The target was a cyclic nucleotide-binding domain-containing protein from Myxococcota.

Target sequence: MISTVERVLFLKGVDFFTEIPSELLVSVARLAVEERFDTGAVVLREGDEGDCLYLVVEGRVAVVFEGREVAHLGPKECIGEMSLLDAEPRSATVVASDPTLCLRVDREPFHDLLAEHPELARGLISVLSRRLRTMLRDQRQTLV

Starting binder sequence: SNSLRRFLYFLLAQIKFAMKVFVKTSGSEEARDILDEFQYYADELLEAVARGDPENVRIALQKLLRVLERLLRQR

Backbone model:
């Protein structure tokens, strides 16, 4: 069992949560659920309705698209965050490549927290905007 | 490119959702106008990606970032 304090410290190191005030991270930590996956277990499957994200605490997962491993994710990386705010189908299958411990954040409890705290929504907009800005910089370098 | 378009679609959808929550919870009329502008340029971006038009992809991204910057400057 990972304590609330340990969860908050972990969340502070996760990019998706870097713009979230620490007092709200306590609330996120409290609603998170520990989940373990044996090697080969499917964490999420392409086409399924997205209703949560997973944060890798220990271990490693592989992102599989069209039967091929296209990426690997390890500790402090986020899986399925693209569905957390809006219920979108999973865009790829994710499989544990090692024994893996995750924290699961369910969409409905997170959405309830979001509805109470506009500063949480603002923080997420800031993080997502930074991702979009990174794409523009990468696009510019590709063209040059 | 198909993976880029899919990634952009989902990223833009997530930003739009967070903006909708912010508009609703803050009550800001300016934020609502900014959300409409975001949707316009998001559509332009996805269209430019579908056409394979890298110059207009870059332009639409720049406009989207300016729209988002305006929202984030509000307190």
């Amino acid at each position: 069992m990972i304590s609330t304090v340990e969860r908050v410290l972990f969340l502070k190191g996760v990019d998706f949560f870097t713009e979230i005030p620490s007092e709200l991270l306590v609330s996120v930590a409290r609603l998170a659920v520990e989940e373990r996956f044996d090697t080969g277990a499917v964490v999420l499957r392409e086409g399924d309705e997205g209703d949560c994200l997973y944060l890798v605490v220990e271990g490693r997962v592989a992102v599989v698209f069209e039967g091929r491993e296209v990426a690997h994710l390890g500790p402090k990386e986020c899986i399925g965050e693209m569905s957390l705010l809006d219920a979108e189908p999973r865009s790829a299958t994710v499989v544990a490549s090692d024994p893996t411990l995750c924290l699961r954040v369910d969409r409905e409890p997170f959405h309830d927290l979001l509805a109470e705290h506009p500063e949480l929504a603002r923080g997420l907009i800031s993080v997502l905007s930074r991702r979009l800005r990174t794409m523009l910089r990468d696009q510019r370098q590709t063209l040059v | 490119s198909n993976s880029l378009r899919r990634f952009l679609y989902f990223l833009l959808a997530q930003i739009k959702f967070a903006m909708k929550v912010f508009v609703k919870t803050s009550g800001s009329e300016e934020a609502r106008d900014i959300l409409d502008e975001f949707q316009y340029y998001a559509d332009e971006l996805l269209e430019a990606v579908a056409r394979g038009d890298p110059e207009n992809v870059r332009i639409a991204l720049q406009k989207l970032l300016r729209v988002l910057e305006r929202l984030l400057r509000q307190r």

All structures and outcomes below were computed, and none was confirmed by experiment.

## Round 1

With Y9→K/Q14→F/L72→Q, the complex was predicted to be less stable, and the starting design was retained. The variant could not be placed reliably on the target. In binder helix 1, Y9 had only grazed target E88, whereas Q14 had hydrogen-bonded to the backbone of target M82 and L85, which phenylalanine's side chain cannot do. L72, in helix 3, had rested against target I125 and S126. Lost hydrogen bonds or lost nonpolar contact could each have contributed.

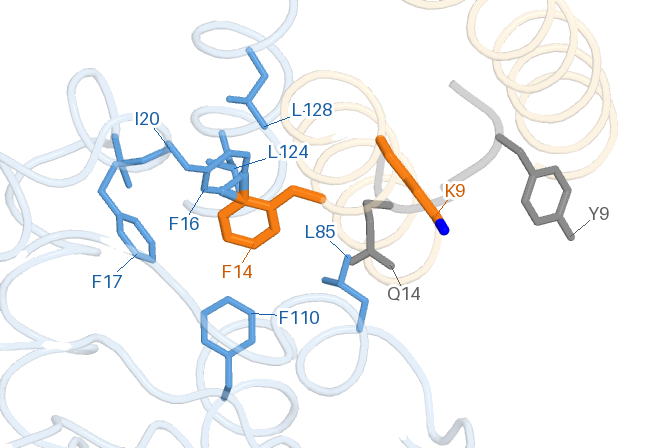
Q14→F and Y9→K near target F16, F17, L85 and L128, with old side chains gray, new ones orange and target residues blue. Throughout, dashed lines are the polar contacts of just the one model drawn; a bond that most other predictions lack is treated as absent in the text.

## Round 2

Modelled binding after Q14→N/P54→A was weaker, and the pair was discarded. No dependable binding mode emerged. Asparagine keeps the amide of Q14 but is one carbon shorter, so it may have fallen short of the target backbone at M82 and L85. Binder P54, in helix 3, had contacted target L143, and the two effects were not separated.

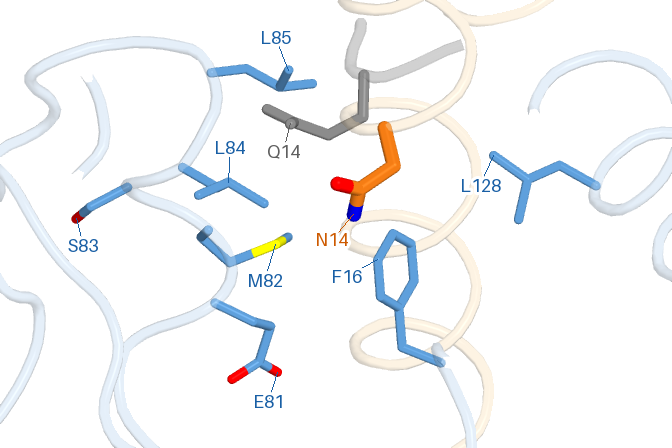
Q14→N near target M82, L84 and L85.

## Round 3

The predicted affinity of the F10→R/T25→Q variant was lower than that of the starting design, which remained the best so far. Its position on the target was uncertain. In helix 1, F10 had lain against target M82, E88 and S91, and T25 against target A115 and P118. Arginine might pair with E88, but would be a poor replacement for an aromatic ring beside methionine.

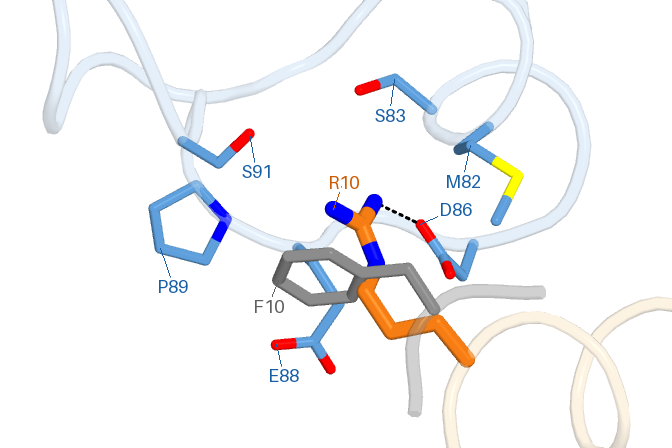
F10→R near target M82, E88 and S91.

## Round 4

After T25→Q alone, the binder was again expected to bind more loosely, and the substitution was dropped. Although the new contacts could not be established, compact threonine plausibly suited the small target side chains A115 and P118 better than long, polar glutamine. Since this change was unfavorable by itself, round 3 could not be blamed specifically on F10→R.

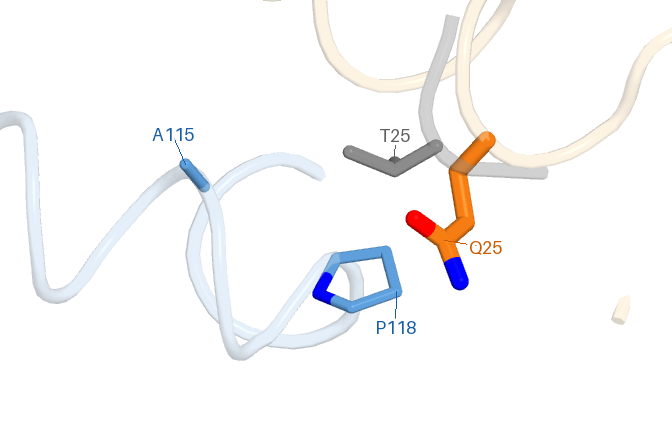
T25→Q near target A115 and P118.

## Round 5

L11→I was predicted to reduce affinity sharply relative to the starting design and was not kept. Binder L11, in helix 1, had fitted against L128, R131 and L132 of a target helix, whereas the variant had no well-defined placement. The two isomers are similarly hydrophobic, so shape was the likely cause: isoleucine branches closer to the backbone and is somewhat less favorable in a helix.

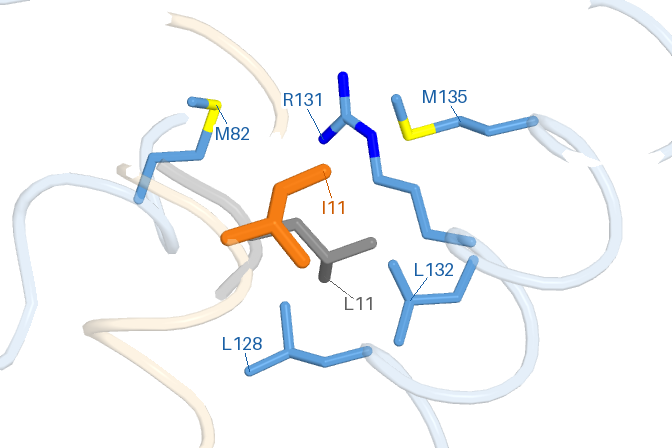
L11→I near target L128, R131 and L132.

## Round 6

With F17→W/F22→Y, the modelled complex was about as stable as before, and the starting design stayed in place. In helix 1, W17 preserved contact with target L85 and H111 but not D86. Y22 added target A121 and I125 to the P118 and R122 contacts of F22. Larger aromatics appeared to be tolerated without net benefit, although opposing effects could have cancelled.

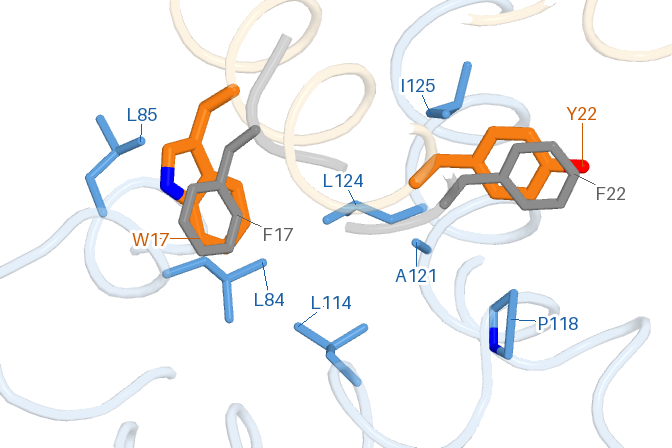
F17→W and F22→Y near target L85, P118, A121 and I125.

## Round 7

Computed binding after A18→L/R70→K was stronger, and both substitutions were carried forward. Binder A18, in helix 1, had reached only target I125, while leucine also engaged L85, A121 and L124. Position 70, in helix 3, made no consistent target contact with either side chain. Filling a hydrophobic hollow was therefore a plausible explanation, though A18→L was not tested alone. The gain came despite lost contacts of binder F17, M19 and V21 with target D86, I125 and A121, respectively.

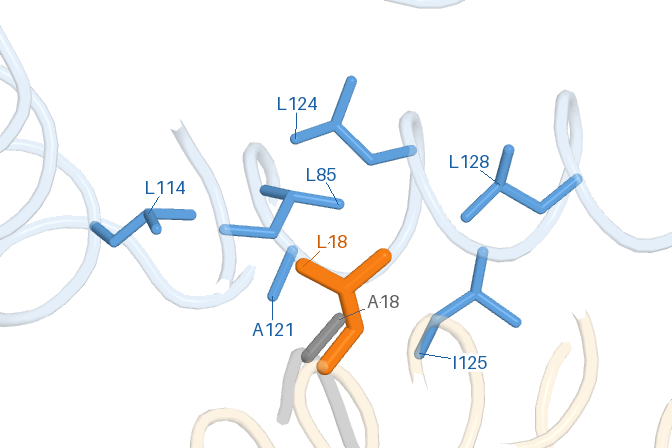
A18→L near target L85, A121, L124 and I125.

## Round 8

The I15→Q variant had a far lower predicted affinity than the best design so far and was rejected. Binder I15 had met target L128 from the same face of helix 1 as L11 and L18. The variant's binding mode was unresolved, but burying an amide in this nonpolar patch would probably cost hydration without supplying hydrogen-bond partners.

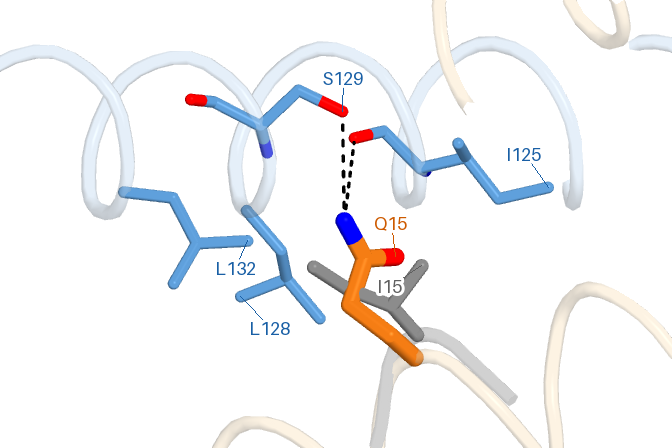
I15→Q near target I125, L128 and L132.

## Round 9

After L12→F, the binder was expected to hold the target more loosely, so leucine was retained. This helix 1 residue had only brushed target L132, and phenylalanine made fuller contact with it. The contacts thus did not explain the decline.

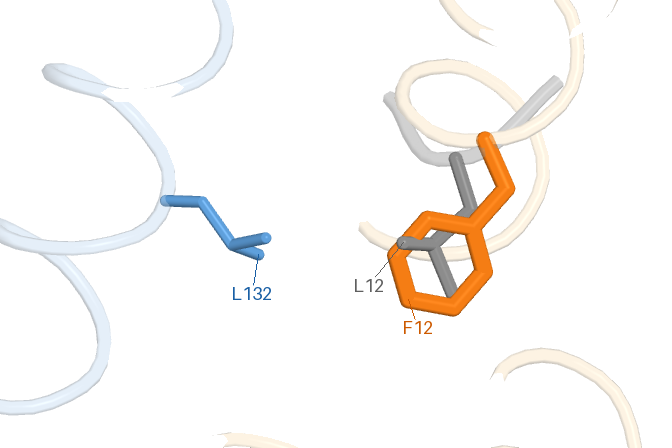
L12→F beside target L132.

## Round 10

L4→V/P54→A/Q62→E was predicted to enhance affinity over the best design so far, and all three substitutions were adopted. In helix 1, L4 had marginally contacted target Q139, whereas V4 settled against L143. In helix 3, the slight contact of P54 with target L143 gave way to one between A54 and V144. Neither Q62 nor E62 engaged the target consistently.

The smaller residues may have accommodated the target's hydrophobic C-terminal end better, even though binder R75 moved near the like-charged target R122. No substitution could be credited individually, and P54→A had also been part of the unfavorable pair in round 2.

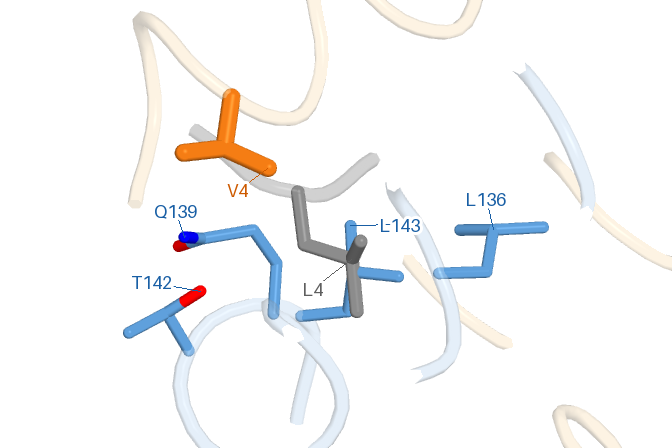
L4→V near target Q139, T142 and L143.

## Round 11

With A54→I, the predicted stability of the complex was essentially unchanged, and alanine was kept. Isoleucine contacted target L143 instead of V144, while binder V4 lost L143 and binder E62 formed a salt bridge with target R140. The extra bulk seemed to redistribute contacts without improving the overall fit.

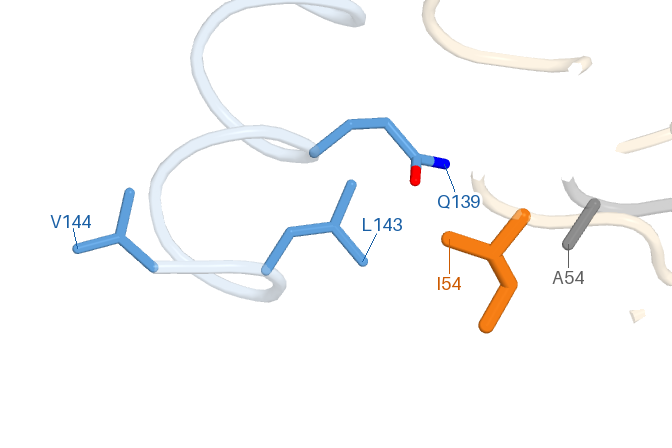
A54→I near target Q139, L143 and V144.

## Round 12

Modelled binding after R6→M/L65→Y was about the same, and neither substitution was adopted. In helix 1, R6 had only skimmed target S91, and methionine found no lasting partner. In helix 3, L65 had touched target L132 and R133, while tyrosine retained only R133. Both positions appeared to allow some variation, at least in this combination.

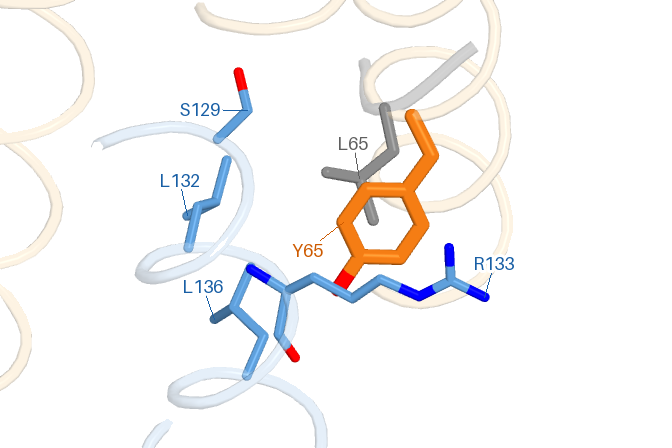
L65→Y near target L132 and R133.

## Round 13

The computed affinity of the F10→W/L12→F variant fell below that of the best design so far, and it was set aside. W10 kept the contact of F10 with target M82 but lost E88. F12 touched target L132, as L12 did in the round 10 design, but binder L65 no longer reached it. Binder R75 also left the vicinity of target R122. Because L12→F had been unfavorable alone, the effect of tryptophan remained unclear.

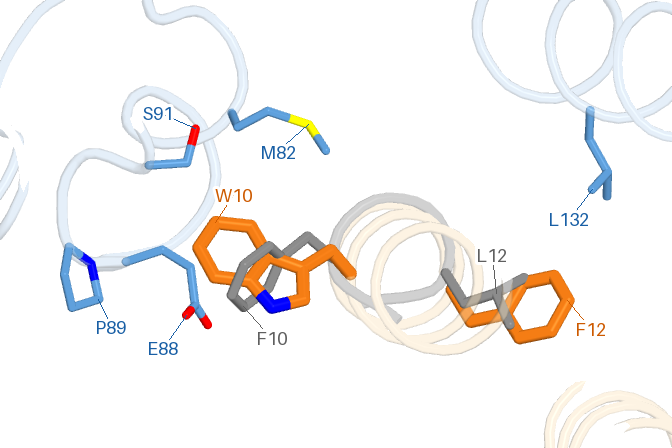
F10→W and L12→F near target M82, E88 and L132.

## Round 14

After L8→Y/F17→M/M19→Y, all in helix 1, the binder was expected to bind far more loosely, and the set was discarded. Y8 added target L132 to the M135 contact of L8, M17 kept L85 but lost H111, and Y19 contacted I125 as methionine had. Elsewhere, binder V4, L12 and F22 lost target L143, L132 and P118, respectively. Losses so widely spread suggested that the helix had been unseated, perhaps by the bulky tyrosines, but no single cause was isolated.

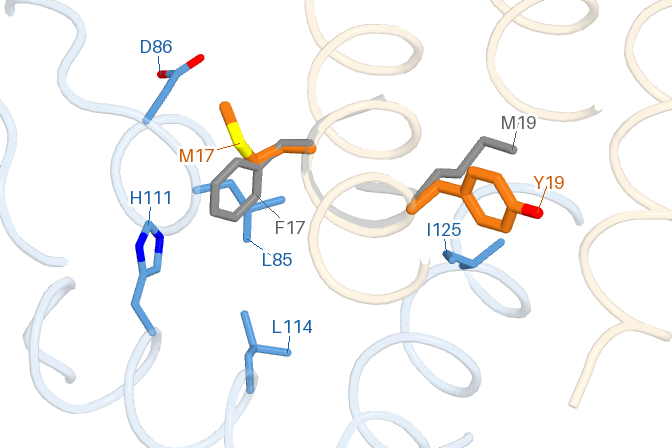
F17→M and M19→Y near target L85, H111 and I125.

## Round 15

L12→F, now alone on the round 10 design, was again predicted to reduce affinity and was not retained. Both side chains contacted target L132, and the separation of binder R75 from target R122 should, if anything, have eased repulsion. The contacts offered no explanation, but the repeated result suggested that leucine's size or shape suited this position better.

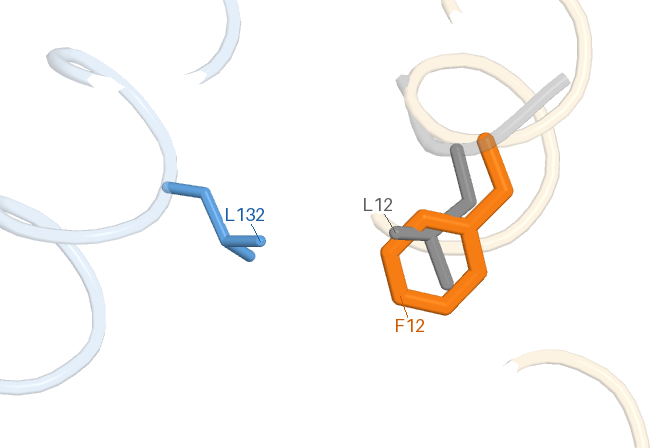
L12→F beside target L132.

## Round 16

With F7→Y, the complex was predicted to be far more stable, and the substitution was kept. In helix 1, F7 had contacted target M82 and M135, whereas tyrosine retained only M135. Nearby, binder V4 gained target Q139, and binder R5 came against target L143 and hydrogen-bonded to its backbone. Binder L11, L12 and F17 lost target L128, L132 and H111, respectively.

No hydrogen bond from the new hydroxyl to the target was seen. It may instead have favored a shifted ring position that brought the start of helix 1 closer to the target's C-terminal end.

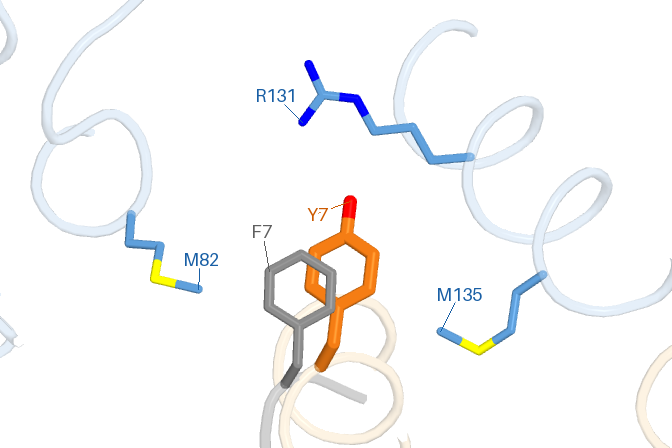
F7→Y near target M82, R131 and M135.

## Final design

The best design overall carried L4→V/F7→Y/A18→L/P54→A/Q62→E/R70→K. It had a confidently modelled interface and was predicted to bind far better than the starting design.

Final binder sequence: SNSVRRYLYFLLAQIKFLMKVFVKTSGSEEARDILDEFQYYADELLEAVARGDAENVRIALEKLLRVLEKLLRQR

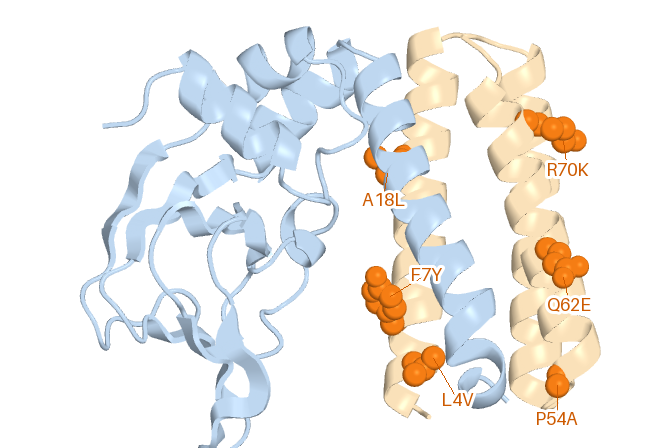
The final complex, with the target pale blue, the binder pale orange and side chains that differ from the start as orange spheres.

## What the predictions favored

The predictions favored a closely fitted, largely nonpolar surface on binder helices 1 and 3. Its center called for aliphatic side chains: L11 against target R131 and L132, I15 against L128, and L18 among L85, L114, A121, L124 and I125. Binder Y7 was preferred to phenylalanine beside target M135, while aromatic F10, F17 and F22 covered target M82, L85 and P118, respectively. Compact T25 suited target A115 and P118. Q14 was best left in place beside target L85, although its initial hydrogen bonds were absent from the final model.

At the target's C-terminal end, small binder residues V4 and A54 met L143 and V144, and binder R5 bonded to the backbone. Binder L61, L65, L68, L71 and L72 lined the target helix between R122 and L136, supplemented by a salt bridge from binder E69 to target R133 and backbone hydrogen bonds from binder L72 and Q74 to target R122. Most of these helix 3 contacts were not tested individually.

The clearest changes to avoid in the binder were isoleucine at 11, glutamine at 15 or 25, and phenylalanine at 12. Replacements of F10 or Q14 and the L8→Y/F17→M/M19→Y set were disfavored only as combinations. Added bulk was associated with a predicted gain where alanine had apparently left hydrophobic space unfilled at 18, but brought no net benefit at 54 or at 17 and 22 together.